Side-chain changes in a nanobody modelled against a Clostridiales N-acetyltransferase

The starting design is a 123-residue nanobody that sits against helix, strand and loop residues of an N-acetyltransferase from a Clostridiales bacterium, possibly one domain of that protein. All structures are computed, and every binding outcome is judged from those models, not measured.

Target: MPGRVSSLRGLYIGYTIDTSNKKKEGNRLEILFDKNRFYAGDNKARPLAQITFTKPNDGLIVVDHTFTDPSLRGQGIARKLVEKVADHARQEGLKVGATCSYALKVLQEEQFNDIFQA

Starting design: QVKLEESGGGSVQAGGSLRLSCAASGHISDDARMGWFRQVPGKEREGVARISRSSGSTWYADSVRDRFTISQDNAKNTVYLQMNSLKLEDTAIYYCTLVQTIDTRLNKVKRVWGQGTQVTVSS

Numbering is sequential along each chain, not by an antibody scheme. CDR2 meets the target helix at Arg90 and Gln91, CDR1 reaches target Leu94, Lys95, Asp114 and Ile115, and CDR3 spans target Asp58 to Leu60, Lys95 and Gln117. Framework Phe37 rests on target Glu92 and Gly93. Every change is in the nanobody, and each mutant is built on and compared with the best design so far, the incumbent.

Val99→Pro alters a CDR3 residue lying against target Lys95. Upon this change, the complex is predicted to form far less readily. No reliable pose emerges; proline lacks an amide hydrogen and may distort the base of the loop.

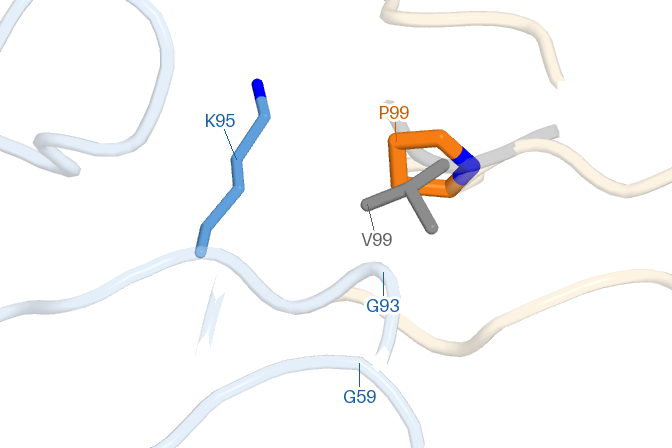
Val99→Pro overlaid on the earlier pose near target Gly59, Gly93 and Lys95, with the old side chain gray, the new orange and target residues blue. The close-ups each come from a single predicted structure, whose polar contacts are dashed; the text counts only contacts that most of the models share.

Arg50→Leu/Trp59→Gln/Val109→Asn replaces a hydrogen-bond donor to the target Arg90 backbone, a ring against target Arg90 and Gln91, and a valine among target Gly59, Leu60, Lys95 and Gln117. Following these changes, predicted binding is sharply reduced. The placement is uncertain, and lost hydrogen bonding or lost nonpolar surface could be responsible.

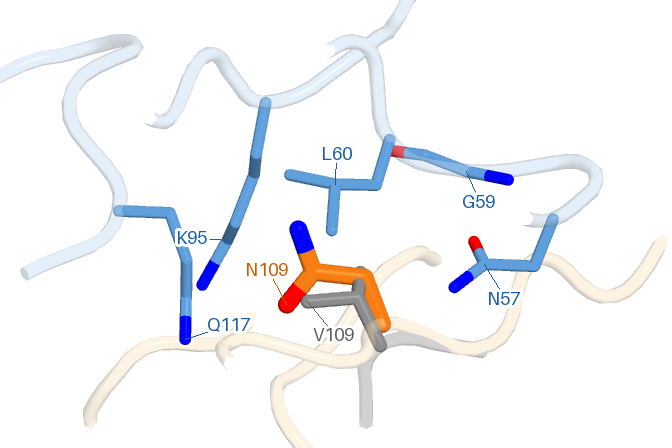
Val109→Asn overlaid on the earlier pose near target Gly59, Leu60 and Lys95.

Ser52→Arg enlarges a CDR2 residue that grazes target Asp114. In this mutant, predicted recognition is poorer, with no dependable pose. Arginine could in principle pair with the aspartate, but may be too bulky here.

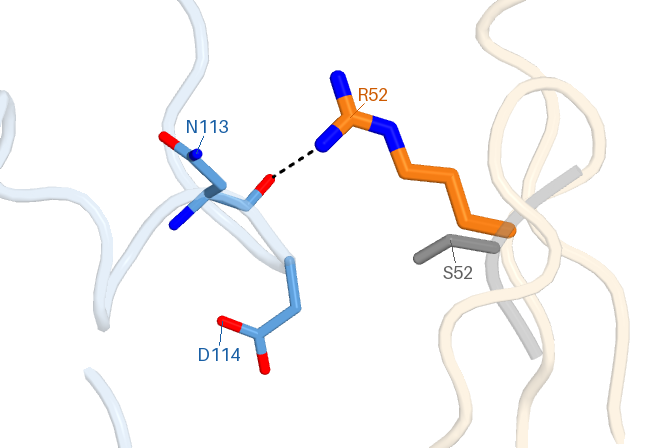
Ser52→Arg beside target Asn113 and Asp114.

Ser55→Lys/Ser57→Ile replaces two CDR2 serines with no lasting target contact. With both, the complex is expected to form more readily, and the mutant becomes the incumbent. Ile57 lies against target Asp114 and Lys55 brushes target Asn113, suggesting that longer side chains extend the interface.

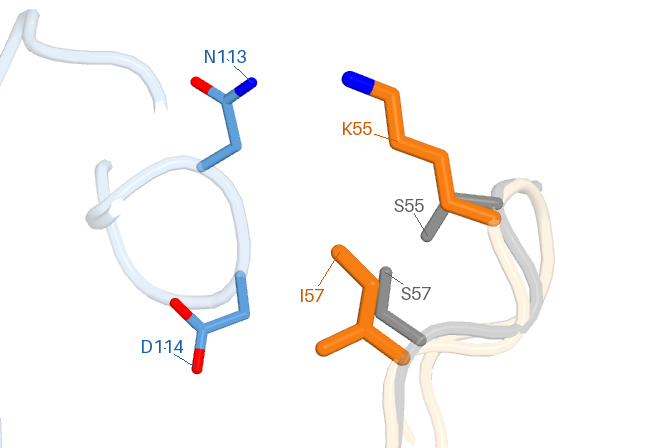
Ser55→Lys/Ser57→Ile beside target Asn113 and Asp114.

Arg33→Lys shortens a CDR1 residue resting on target Arg90 and Ile115. Following this change, modelled binding is greatly reduced and no convincing pose remains. Positive charge alone evidently does not reproduce arginine's contribution in this design.

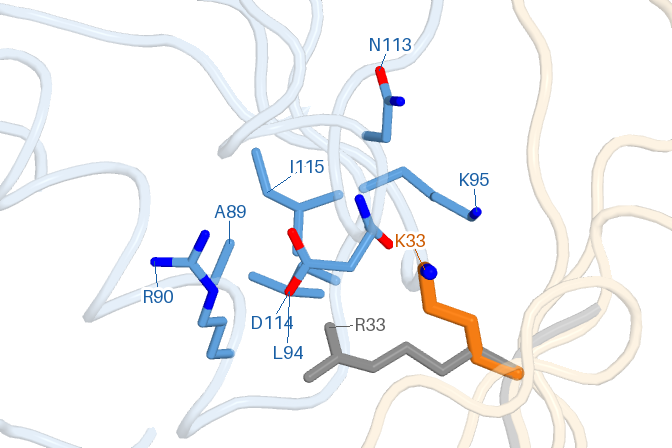
Arg33→Lys overlaid on the earlier pose near target Arg90 and Ile115.

Thr101→Ile/Val109→Ile/Arg111→Leu alters three CDR3 residues. Thr101 hydrogen-bonds to target Gln117, Val109 contacts target Gly59, Leu60, Lys95 and Gln117, and Arg111, though near the like charge of target Lys55, salt-bridges target Asp58 and bonds to the target Glu92 backbone. In this mutant, predicted recognition is much poorer. The pose is unresolved, plausibly because aliphatic side chains cannot supply those polar bonds.

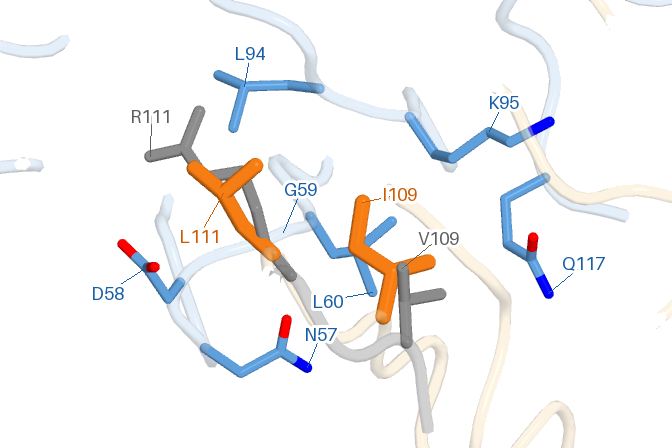
Val109→Ile/Arg111→Leu overlaid on the earlier pose near target Asp58, Gly59 and Leu60.

Ser52→Ala/Thr104→Pro/Asn107→Arg replaces two residues now lacking steady contacts and an asparagine hydrogen-bonded to target Gln117. Upon these changes, the complex is predicted to form more readily, and all three are retained. Ala52 meets target Asp114, Pro104 skims target Gln117, and Arg107 bonds through its backbone to target Asn57 while reaching the target Ala98 backbone. Added reach and a stiffer loop may both help.

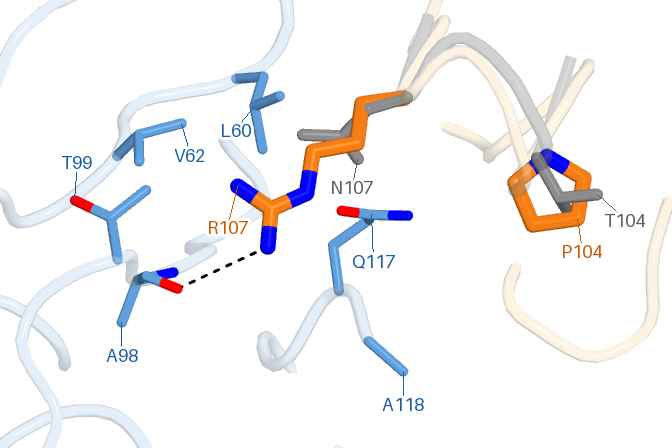
Thr104→Pro/Asn107→Arg near target Leu60, Ala98 and Gln117.

Arg33→Thr/Ser54→Tyr/Ile57→Ser affects an arginine now bonded to the target Ala89 and Arg90 backbone, a serine without stable contact, and the isoleucine on target Asp114. Following these changes, computed binding falls steeply. No pose is trustworthy; shortening two contacting residues may cost more than tyrosine can add.

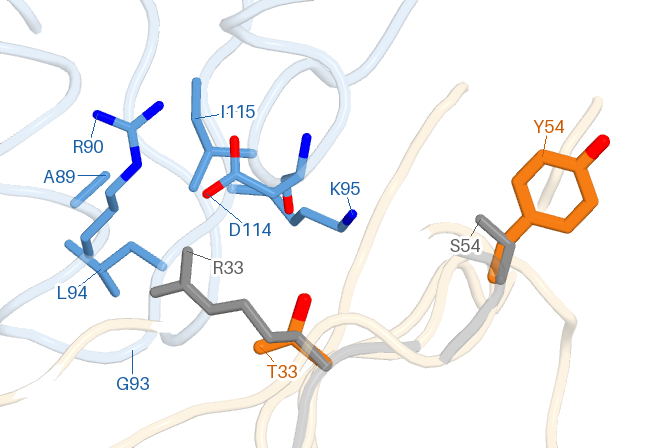
Arg33→Thr/Ser54→Tyr overlaid on the earlier pose near target Ala89, Arg90 and Asp114.

Arg33→Ala/Arg50→Tyr/Lys108→Leu removes both arginines bonded to the backbone of target Ala89 to Gln91, plus a lysine glancing off target Asn57. In this mutant, predicted recognition is far poorer. Ala33 loses contact, Tyr50 only leans on target Arg90, and Leu108 stays peripheral. The missing backbone bonds are a likely cause.

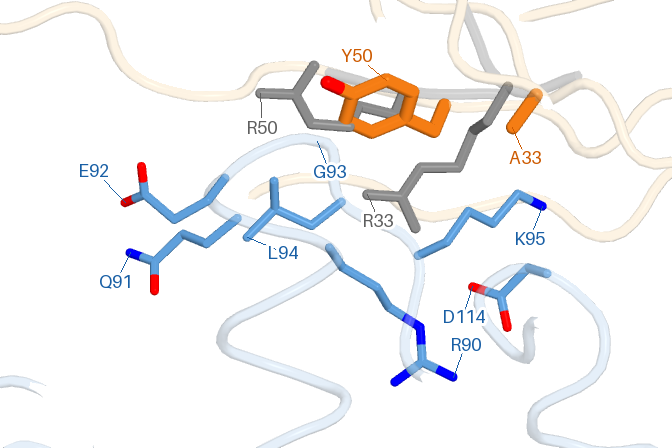
Arg33→Ala/Arg50→Tyr near target Arg90, Gln91 and Gly93.

Ile57→Ser/Arg107→Gln replaces the residues contacting target Asp114 and target Asn57 and Ala98. With this pair, the complex is expected to form much less readily. Docking is ambiguous, and both replacements may be too short for the former contacts.

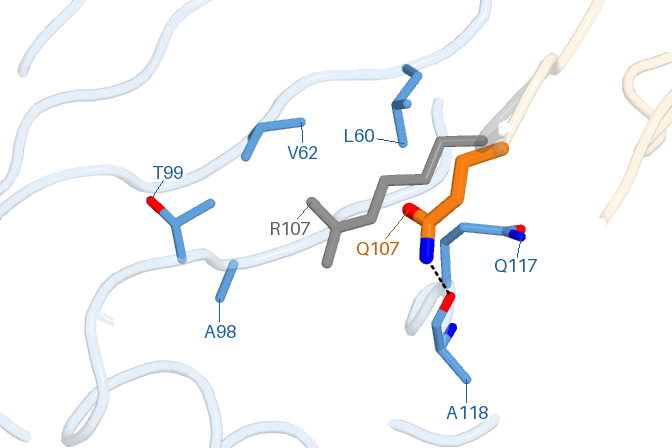
Arg107→Gln near target Leu60, Val62 and Ala98.

Arg50→Gly removes the side chain that bonds to the target Arg90 and Gln91 backbone and covers target Gly93. Following this single change, predicted binding is severely reduced, without a credible pose. Arginine probably anchors the nanobody on the exposed carbonyls at the helix end, although glycine could also loosen the nanobody's own strand.

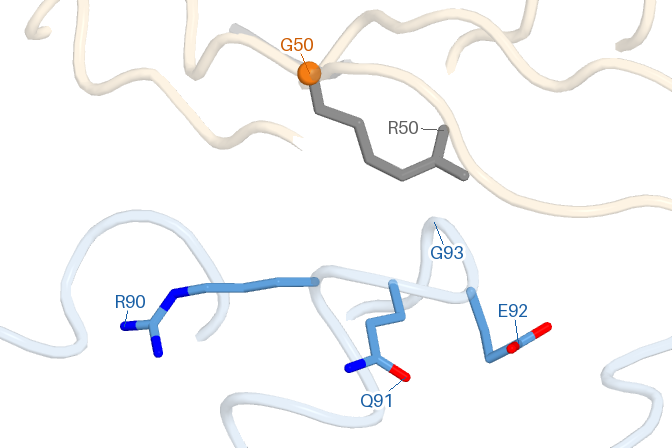
Arg50→Gly overlaid on the earlier pose near target Arg90, Gln91 and Gly93.

Pro104→Gly/Arg111→Leu replaces a marginal contact with target Gln117 and the partner of target Asp58 and Glu92. In this mutant, modelled recognition is much poorer, and no settled pose appears. A floppier loop, an uncharged residue beside the aspartate, or both could explain it.

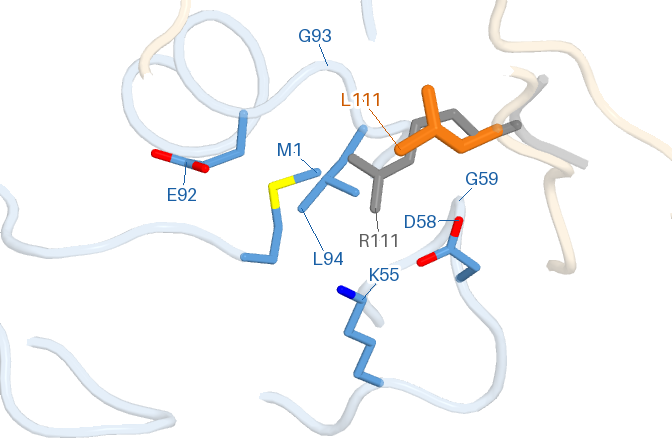
Arg111→Leu overlaid on the earlier pose near target Lys55, Asp58 and Glu92.

Trp59→Tyr/Arg107→Ile alters the ring on target Arg90 and Gln91 and the arginine reaching target Ala98. Upon these changes, the complex is predicted to form far less readily. The models give no firm placement; tyrosine offers less surface, and isoleucine's side chain cannot hydrogen-bond.

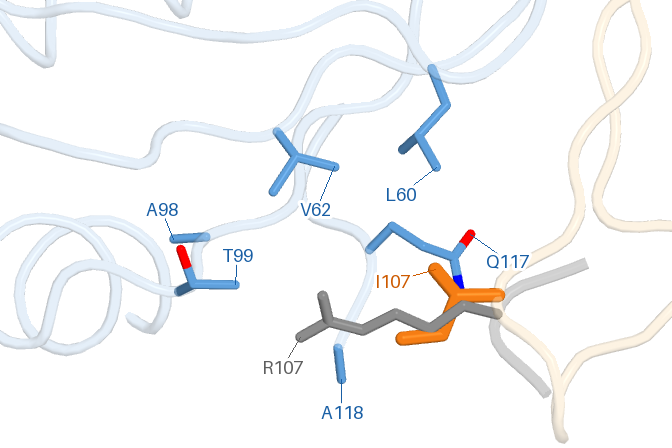
Arg107→Ile near target Leu60, Val62 and Ala98.

Ser29→Leu alters a CDR1 residue with no persistent target contact. Following this change, predicted binding is enhanced, and Leu29 joins the incumbent. It makes no steady contact either, so the contacts do not explain the gain.

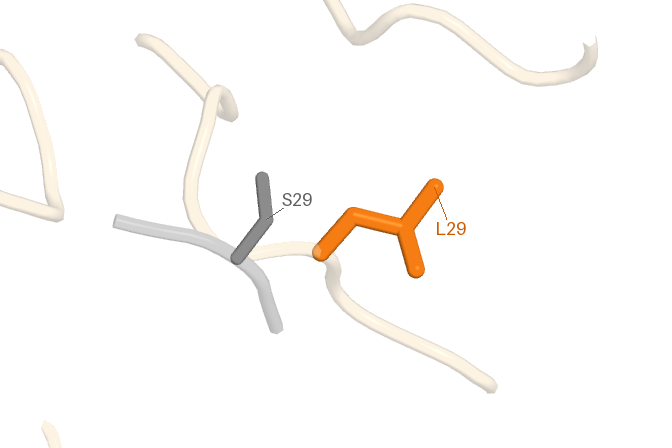
Ser29→Leu, with no target residue close enough to draw.

Arg33→Tyr/Ala52→Ser/Lys108→Arg replaces two residues now against target Asp114 and one just touching target Asn57. In this mutant, predicted recognition is poorer. Tyr33 lies along target Gly93 to Lys95 and forms backbone hydrogen bonds there, Ser52 still meets target Asp114, and Arg108 loses contact. Nanobody Arg50 gains contact with target Arg90 but loses target Gln91 and Gly93, suggesting that the ring displaces this anchor.

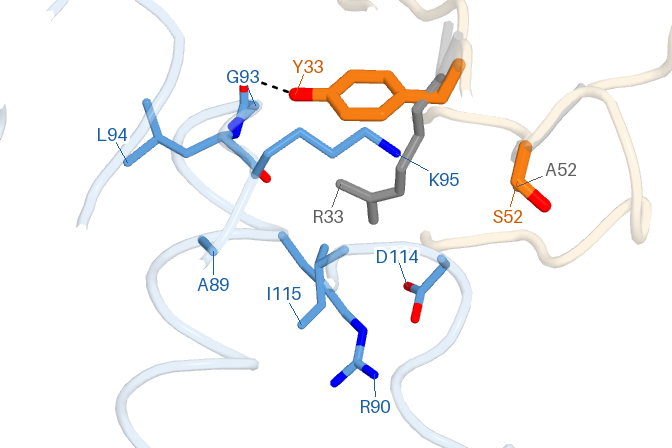
Arg33→Tyr/Ala52→Ser near target Gly93, Leu94, Lys95 and Asp114.

Ile57→Val/Pro104→Ala/Val109→Ile modifies the contacts with target Asp114, with target Gln117, and with target Gly59, Leu60 and Lys95, respectively. With these modest changes, the complex is expected to form far less readily. No clear pose survives; shorter reach, loop flexibility and crowding at position 109 are all possible causes.

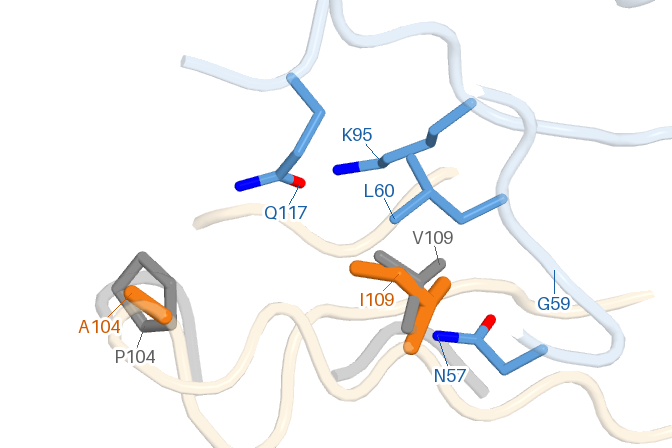
Pro104→Ala/Val109→Ile overlaid on the earlier pose near target Gly59, Leu60 and Gln117.

Arg33→Leu/Ile57→His/Arg111→Lys replaces two residues on target Asp114 and the arginine paired with target Asp58. Following these changes, predicted binding is enhanced, making this mutant the incumbent. Leu33 lightly touches target Leu94, Lys95, Asp114 and Ile115, and His57 meets target Glu110. Lys111 loses the salt bridge but lies on target Asp58 and Gly59, keeps the target Glu92 backbone bond, and no longer sits close to target Lys55. Nanobody Trp59 and Pro104 gain hydrogen bonds to target Asp87 and Gln117. The benefit may come from this wider resettling and cannot be assigned to one change.

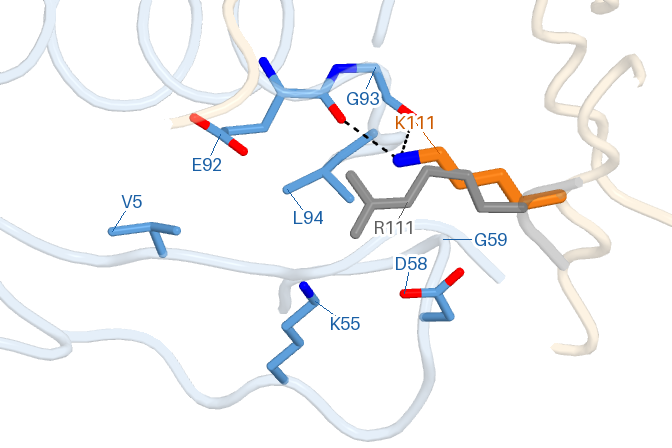
Arg111→Lys near target Asp58, Gly59 and Glu92.

This mutant is the best overall, with a confidently modelled interface and far better predicted binding than the start. It carries Leu29, Leu33, Ala52, Lys55, His57, Pro104, Arg107 and Lys111.

Final design: QVKLEESGGGSVQAGGSLRLSCAASGHILDDALMGWFRQVPGKEREGVARIARSKGHTWYADSVRDRFTISQDNAKNTVYLQMNSLKLEDTAIYYCTLVQTIDPRLRKVKKVWGQGTQVTVSS

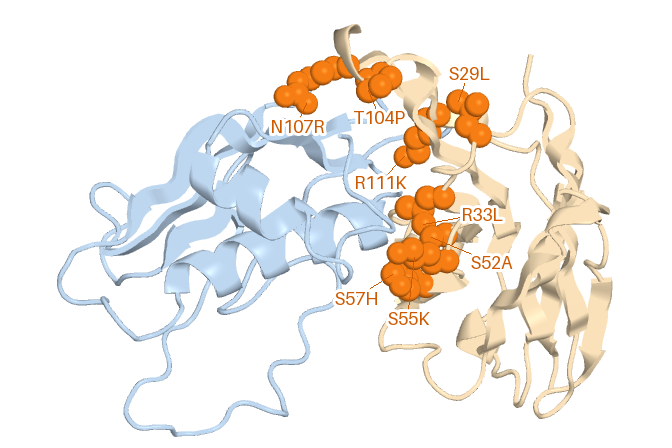
The final complex, with the target pale blue, the nanobody pale orange and changed side chains as orange spheres.

The predictions favor a binder that grips the target's helix end and exposed backbone. Nanobody Arg50 donates hydrogen bonds at target Arg90 and Gln91, with the broad ring of Trp59 alongside. Compact Val99 and Val109 cover target Gly59 and Lys95, and Asp31 salt-bridges that lysine. Position 107 appears to suit a long donor, arginine, lying over target Leu60 and Val62 to reach Ala98 and Gln117. Position 111 accepts lysine or arginine near target Asp58 and Glu92. The models also favor a small residue at 52, isoleucine or histidine at 57, proline at 104 and, for unclear reasons, leucine at 29. Position 33 depends on context, since leucine serves in the final design although lysine alone fares badly earlier.

The clearest changes to avoid, each tested singly, are proline at 99, glycine at 50, arginine at 52 and lysine at 33. Leucine at 111, serine or valine at 57, and replacements for Trp59, Pro104, Arg107 or Val109 are also disfavored in the predictions, but only on the evidence of combined changes.